# Substitutions in a minibinder against a CinA C-terminal domain-containing protein

The target was a CinA C-terminal domain-containing protein from the FCB group of bacteria.

Target sequence: MRAKMNLAEDLGRILVSRRETIAVAETTTGGLISASIVAIPGSSAYYDRGIVAYSKASKIEALAIEAGELERAGAVSEETAKLLSEAIRKVSGTTYGLAETGIAGPVRGRSPKPIGTVHIALAGPGGTEVETLLLEGDRETIQQGISKKAIMFAISRLG

Starting binder sequence: RPPTAAERLADALGFSPEGRRLFLRVQEAYDSGRERALRELSPAEREELRRFRAQFERALRAASPEERRALGAAHFFLVLYQYEEAGV

In silico complex, binder last:
Amino acid sequence: MRAKMNLAEDLGRILVSRRETIAVAETTTGGLISASIVAIPGSSAYYDRGIVAYSKASKIEALAIEAGELERAGAVSEETAKLLSEAIRKVSGTTYGLAETGIAGPVRGRSPKPIGTVHIALAGPGGTEVETLLLEGDRETIQQGISKKAIMFAISRLG
Amino acid sequence: RPPTAAERLADALGFSPEGRRLFLRVQEAYDSGRERALRELSPAEREELRRFRAQFERALRAASPEERRALGAAHFFLVLYQYEEAGV
Repeated sequence: MRAKMNLAEDLGRILVSRRETIAVAETTTGGLISASIVAIPGSSAYYDRGIVAYSKASKIEALAIEAGELERAGAVSEETAKLLSEAIRKVSGTTYGLAETGIAGPVRGRSPKPIGTVHIALAGPGGTEVETLLLEGDRETIQQGISKKAIMFAISRLG
Repeated sequence: RPPTAAERLADALGFSPEGRRLFLRVQEAYDSGRERALRELSPAEREELRRFRAQFERALRAASPEERRALGAAHFFLVLYQYEEAGV
């Protein structure tokens, strides 16, 4: 049976079968990843928390990321996605930490990277994995796309 | 020209020549941000990709930790395609 319309359900089924837990650190998606996960009845069995660490200060204060590390990595980078994923995993005590950082536009801000750049990281017992994608679309389309791709990334690494 | 890591993995998984080309086309599309072009794949090509994902999943279940890491990015792009082709 094909259940491809249910990303968050698929992730949940994997986590339940493994008896594992997840927490999410979001920046560009603004909470969309967490919203998708909690929409699934029974998600409290594997989902602990989501933190929207949008500002530099929130990454330091809410996630206890060292200011120097964050300054060296920049706001949008593979290293920052890894730092976010490791930090959310640590503060939550979950098996996995899933994180994203990217550029939804229409303004690039201070980043030299193109609009649509996203870095997605998954921290776990075997280490931290990261992927980089380039998405097309307006701000809302990119935000929705990052949210979906972050969940797909977790599925690909856990399934 | 020597094969890329992705080509070696496709060969190790026993893809047909046609399947190999399609698998690598998907990988390149996601690497370059041109995955919208994959919407033009025929129904037969889409069925072939579903079969290749099943092959990858079986290989991942049998793989060593080192092999799983080498297959991870390639599997991720197939997972992306499968969900996006289904309209998710």

Nothing was measured in the laboratory; every structure and outcome described here is a computed prediction.

## R36→N and Y83→M

In the starting binder, R36 formed a salt bridge with target E136. Binder Y83, on helix 5, lay against target L7, M152 and I155 and hydrogen-bonded to D10. With both replaced, the variant was predicted to fall far short of the parent sequence.

It could not be placed reliably on the target. Methionine has neither the ring nor the hydroxyl that tyrosine used, which may explain the loss, although the two substitutions were not separated.

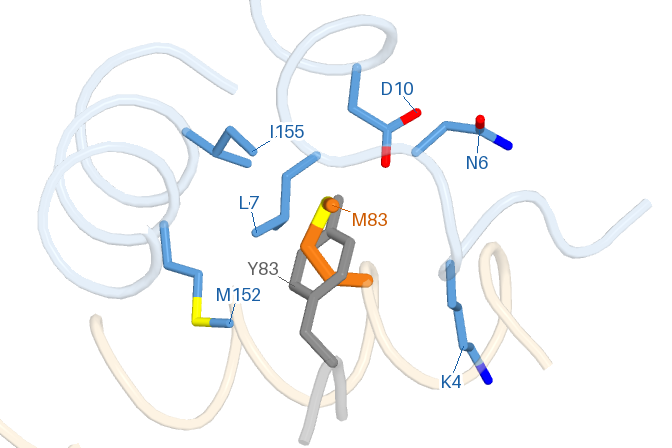
Y83→M overlaid on the parent pose near target L7, D10, M152 and I155, with the old side chain gray, the new one orange and target residues blue. These views use one predicted model apiece and draw its polar contacts as dashes; the text goes by what most predictions agree on, which may be fewer bonds.

## F76→G and A86→T

Binder F76, on helix 5, rested among target E131, L133, M152, F153 and S156, while A86 only grazed target M5. Compared with the parent sequence, the variant showed a loss of predicted affinity.

No dependable binding mode emerged. Glycine removes a broad nonpolar surface and tends to destabilize helices, making F76→G the likelier cause, though threonine may have contributed.

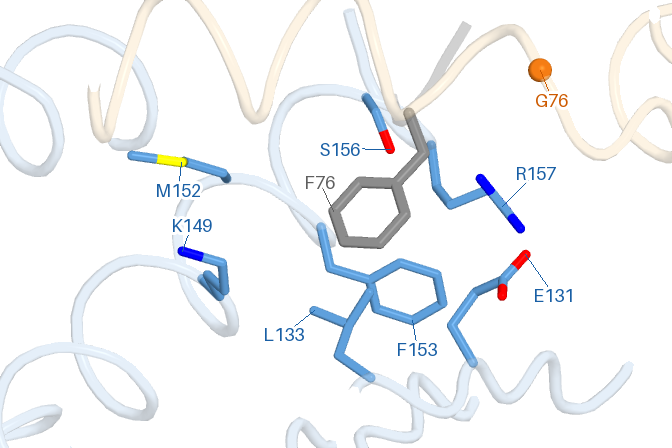
F76→G overlaid on the parent pose among target L133, M152, F153 and S156.

## H75→R

Binder H75, on helix 5, leaned on target S156 and hydrogen-bonded to its backbone. With arginine there, the binder was expected to bind more tightly, and this variant became the parent sequence.

R75 bonded to the backbones of both S156 and G159 of the target, and binder Y30 gained a contact with target K149. Arginine's length and multiple hydrogen-bond donors probably suited the exposed backbone oxygens at the end of the target's last helix.

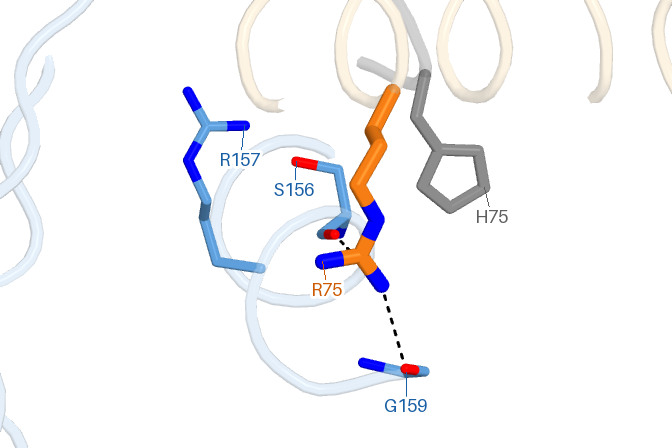
H75→R beside target S156, R157 and G159.

## R34→H and A86→Y

Binder R34, on helix 3, made only a glancing contact with target E136, and A86, on helix 5, sat against target M5. The computed outcome of replacing both was a large loss of binding.

The complex was too uncertain for its contacts to be read. Tyrosine may have been too bulky beside target M5, or histidine may have weakened the attraction to target E136.

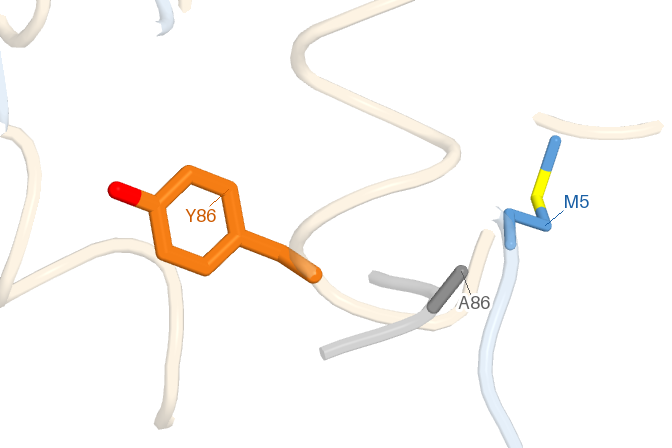
A86→Y overlaid on the parent pose next to target M5.

## F52→V

Binder F52 lay on helix 4 and had no consistent contact with the target. The valine variant was predicted to underperform the parent sequence by a wide margin.

V52 also stayed off the interface, but the binder shifted. Its R75 lost the bond to target G159, and its F76 left target E131 and L133. New contacts, including a salt bridge from binder R34 to target E136, did not compensate. In this sequence, the smaller side chain may have altered the internal packing that positioned helix 5.

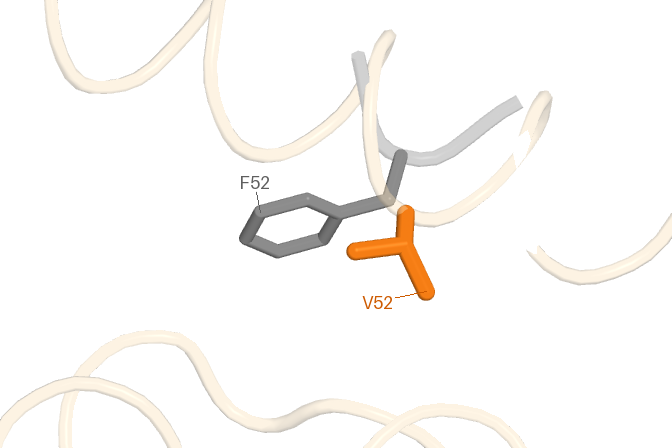
F52→V, with no target residue near enough to be drawn.

## L60→W and A73→R

Binder L60, on helix 4, had no lasting contact with the target, and A73, on helix 5, only brushed target E131 and R157. Relative to the parent sequence, the variant showed a large gain in predicted affinity, and both substitutions were carried forward.

W60 hydrogen-bonded to the backbone of target G159, while R73 lay along target E131 and formed a salt bridge with it. Binder R75 settled against target S156, and binder Y30 left target K149. Both larger side chains reached polar partners that their predecessors had left unused, so either or both could account for the gain.

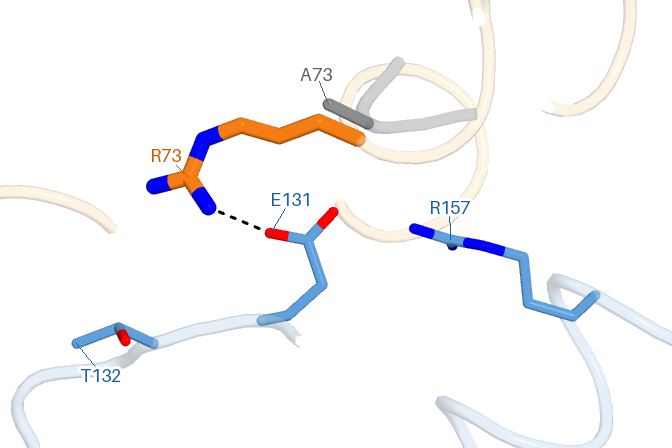
A73→R with target E131, T132 and R157.

## R34→Y and E35→K

On binder helix 3, R34 lightly touched target E136, and E35 formed a salt bridge with target K149. With these substitutions, the binder was expected to bind much less tightly.

Y34 rested on target L133, but K35 merely skimmed target L134 and L135. The salt bridges from binder R36 to target E136 and from binder R73 to target E131 also disappeared. Reversing a charge that had paired with a lysine plausibly disturbed the interface, though the tyrosine could have shared responsibility.

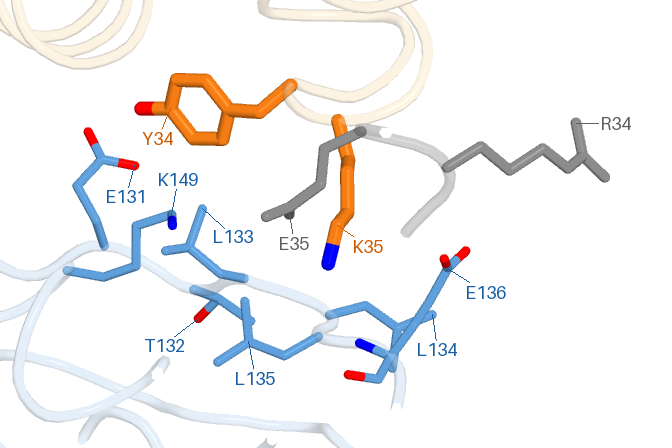
R34→Y and E35→K near target L133, L134, L135, E136 and K149.

## Y83→W

Binder Y83 contacted target M5, L7, M152 and I155 and hydrogen-bonded to D10. The modelled result of introducing tryptophan was a large loss of binding.

W83 lay against target N6, L7, D10 and M152, but lacked the hydrogen bond and the contacts with M5 and I155. Aromatic character alone was apparently insufficient: the site seemed to favor a ring of tyrosine's size with a hydroxyl directed at the aspartate.

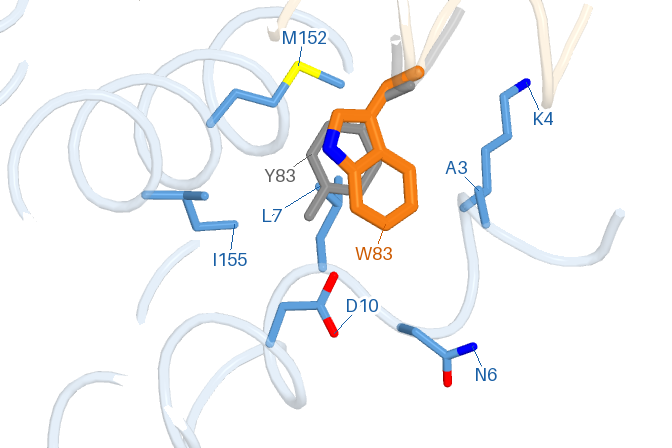
Y83→W among target N6, L7, D10, M152 and I155.

## L80→S

Binder L80, on helix 5, was in contact with target L133, K149 and M152. The serine variant was predicted to perform much like the parent sequence, which was retained.

S80 scarcely reached target K149 and M152. Binder F76 gained a contact with K149, while binder V79 lost one with M152. Despite its nonpolar contacts, leucine seemed to contribute little that small adjustments nearby could not replace.

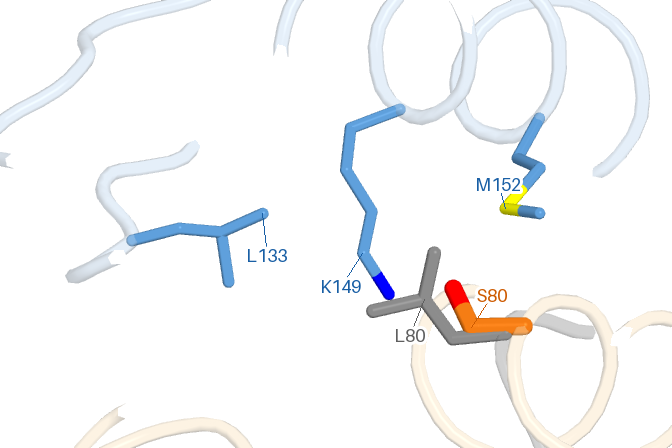
L80→S facing target L133, K149 and M152.

## R36→G and F76→R

Binder R36 was paired with target E136, and F76 covered the target patch around L133, M152 and F153. Against the parent sequence, the binder carrying both substitutions showed a steep drop in predicted affinity.

Its position on the target was unresolved. Arginine at 76 would bring a charge into a largely nonpolar site, and glycine could loosen helix 3; either might have been responsible.

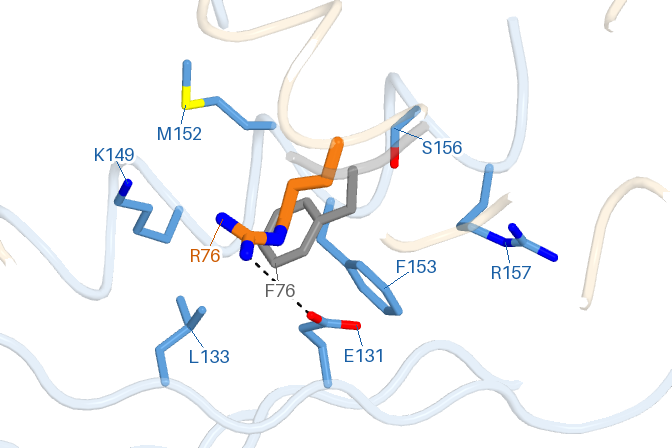
F76→R with target E131, L133, M152, F153 and S156.

## G72→Y and R75→Q

On binder helix 5, G72 made a backbone hydrogen bond to target R157, and R75 lay against target S156 and bonded to its backbone. With both changed, the binder was expected to hold the target far more weakly.

No trustworthy arrangement of the two chains was obtained. A large ring in place of glycine may have prevented the helix from approaching closely, while glutamine lacks arginine's reach and charge.

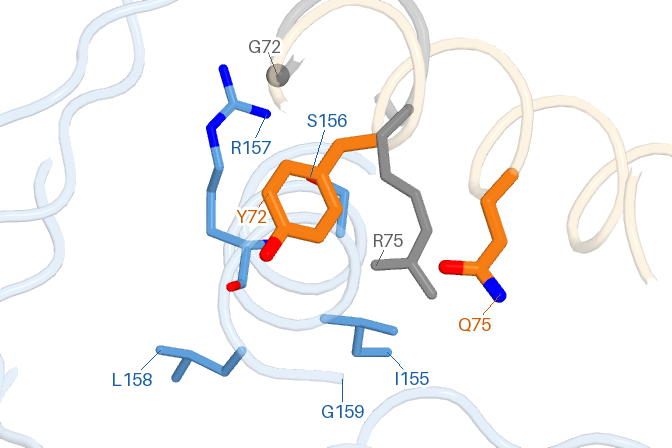
G72→Y and R75→Q overlaid on the parent pose near target S156, R157 and G159.

## F76→Y and L80→A

Binder F76 and L80, a helical turn apart, shared target L133 and M152 as partners. The predicted outcome of this pair of substitutions was a large loss of binding.

Y76 kept the phenylalanine's contacts and added a hydrogen bond to the backbone of target K149. A80 hardly touched the target, and binder V79 lost target M152. Since serine had been tolerated at 80, the cost of burying the tyrosine hydroxyl was a plausible cause, although neither substitution was examined alone. A new hydrogen bond need not repay the loss of water around a polar group.

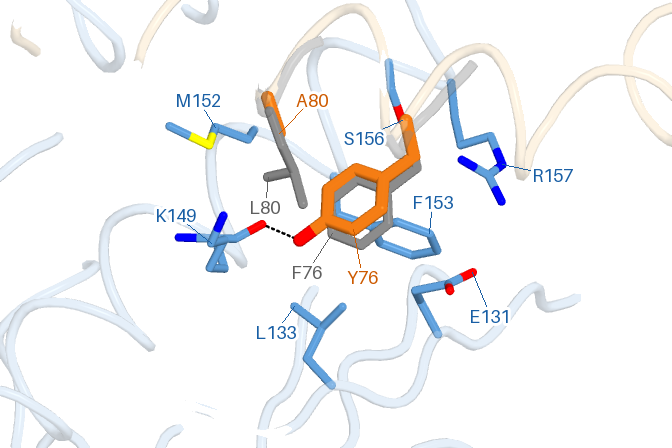
F76→Y and L80→A against target L133, K149, M152 and F153.

## R34→E and R68→A

Binder R34 was marginally in contact with target E136, whereas R68, on helix 5, had no regular partner on the target. This variant was predicted to perform far below the parent sequence.

E34 grazed target L133, and A68 remained clear of the interface. Binder R36 lost its salt bridge with target E136, and binder L80 left target L133. Both substitutions made the binder more negative, which may have been unfavorable opposite target E131 and E136.

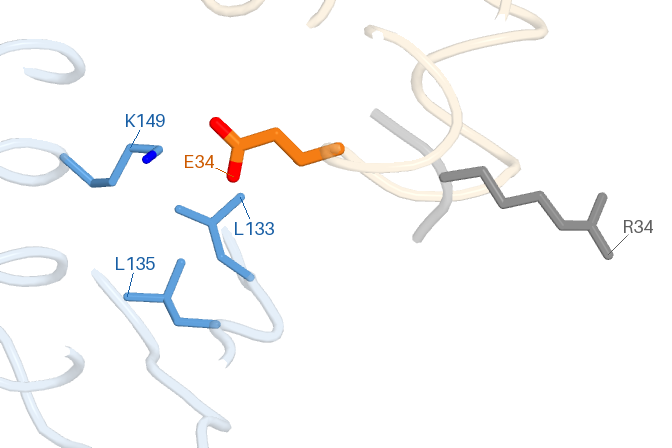
R34→E near target L133, L135 and K149, with the parent binder overlaid on the variant's pose.

## R75→Y and Q82→V

Binder R75 hydrogen-bonded to the backbone of target S156, and Q82, farther along helix 5, rested on target M5. In comparison with the parent sequence, the variant showed a large loss of computed affinity.

It had no well-defined placement on the target. Tyrosine probably could not reproduce arginine's bonding to the target backbone, but valine, a poor helix former, could also have been costly.

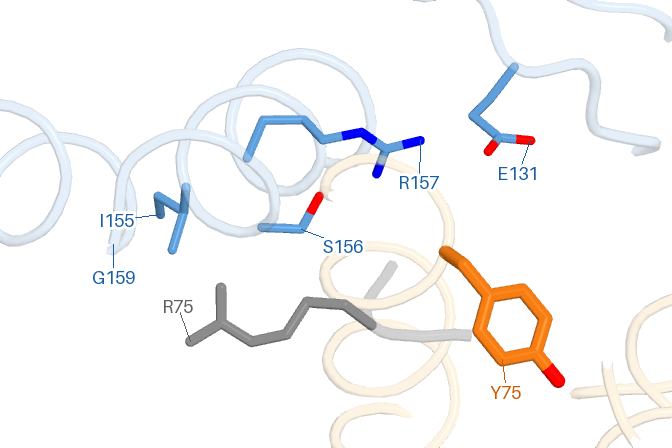
R75→Y overlaid on the parent pose beside target S156, R157 and G159.

## L9→I

Binder L9, on helix 1, made no persistent contact with the target. With isoleucine there, the binder was expected to bind about as tightly, and the parent sequence was kept.

I9 likewise stayed away from the target, consistent with a conservative exchange outside the interface. The salt bridge from binder R36 to target E136 was lost, suggesting that it was dispensable.

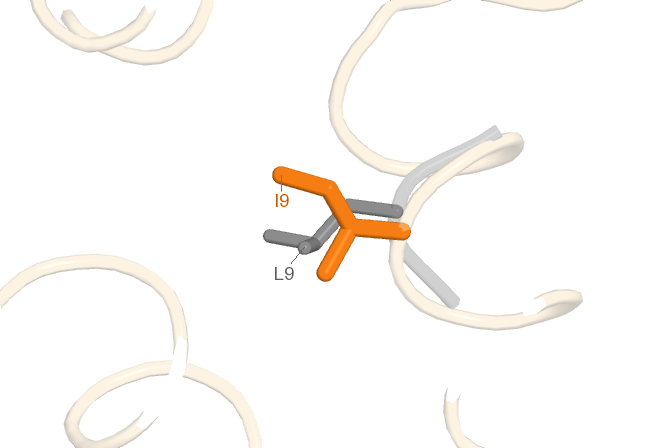
L9→I, with no target residue within drawing range.

## V79→M

Binder V79, on helix 5, sat against target M152 and S156. The modelled outcome of the change to methionine was a loss of binding.

M79 kept both partners, but binder Y83 lost target M5 and I155, and binder L80 lost target L133. Binder D31 also came close to the like charge of target E131. The longer side chain probably displaced its neighbors, outweighing new contacts from binder F77 to target L133 and from binder E84 to target K149.

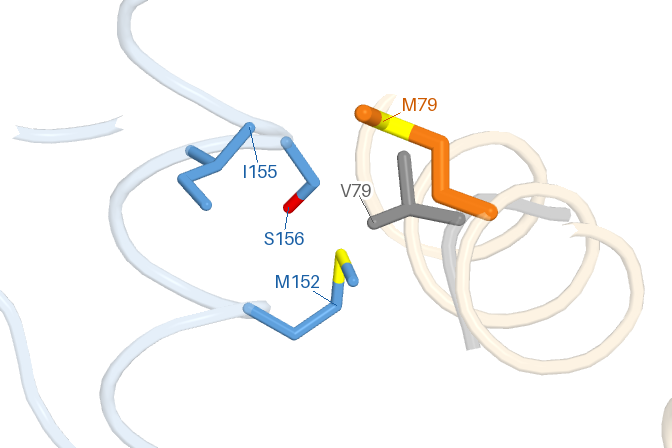
V79→M beside target M152, I155 and S156.

## F52→V and L80→S

Binder F52 lay outside the interface, while L80 touched target L133, K149 and M152. The variant combining these substitutions was predicted to outperform the parent sequence, and it took its place.

V52 still had no stable target contact, but S80 now hydrogen-bonded to target K149. Binder F76 also reached K149, and binder Y30 met target L133. The binder gave up the R36 salt bridge and the contact of V79 with target M152.

Alone, L80→S had been neutral in the predictions, and F52→V had been strongly unfavorable in a parent lacking W60 and R73. The effect of valine thus seemed to depend on the surrounding sequence. Repacking may have brought serine within reach of the lysine, but the contacts did not fully explain the reversal.

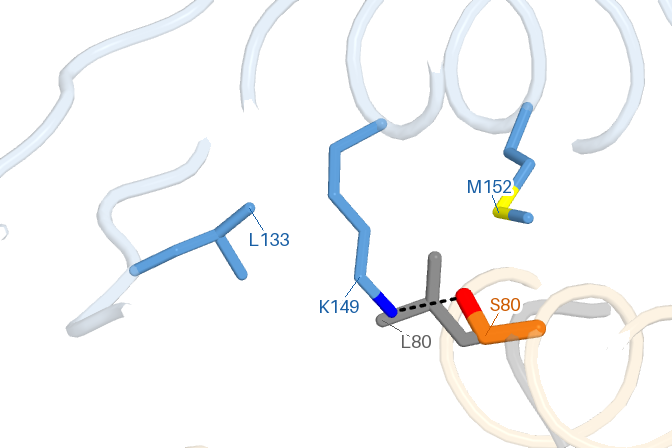
L80→S alongside target L133, K149 and M152.

## The resulting binder and the target's preferences

The best design carried F52→V, L60→W, A73→R, H75→R and L80→S. It was predicted to bind far better than the starting binder, with a confidently modelled interface.

Its sequence: RPPTAAERLADALGFSPEGRRLFLRVQEAYDSGRERALRELSPAEREELRRVRAQFERAWRAASPEERRALGRARFFLVSYQYEEAGV

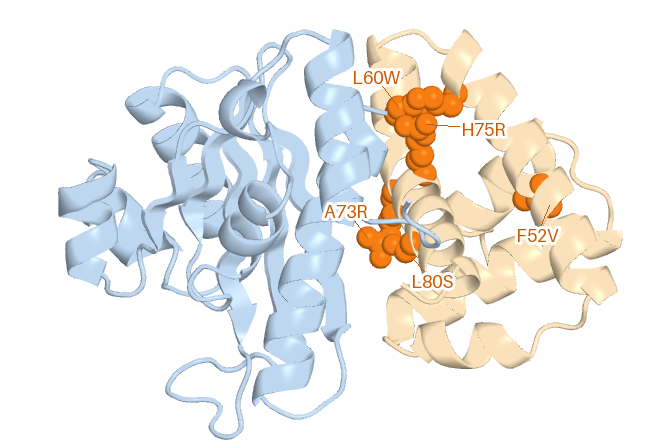
The whole complex, with the target pale blue, the binder pale orange and side chains that differ from the start shown as orange spheres.

The predictions favored an interface carried by binder helix 5. Phenylalanine at 76 covered target L133, M152 and F153, a compact valine at 79 met target S156, and tyrosine at 83 combined packing around target L7 with a hydrogen bond to D10. Binder Q82, A86 and V88 bordered target M5.

Around this center, the predictions favored complementary polar groups: arginine at 75 for the backbone of target S156 and G159, and arginine at 73, introduced together with W60, for target E131. The best design also kept glycine at 72 beside target R157, and paired R34 with target E136 and E35 with target K149. Serine at 80 accompanied a predicted gain only alongside valine at 52.

The predictions argued against enlarging binder residue 79 to methionine or 83 to tryptophan. Less directly, because the evidence came from paired substitutions, they also argued against replacing F76 or R75, adding bulk at 72 or 86, and removing or reversing the charges at 34 and 35.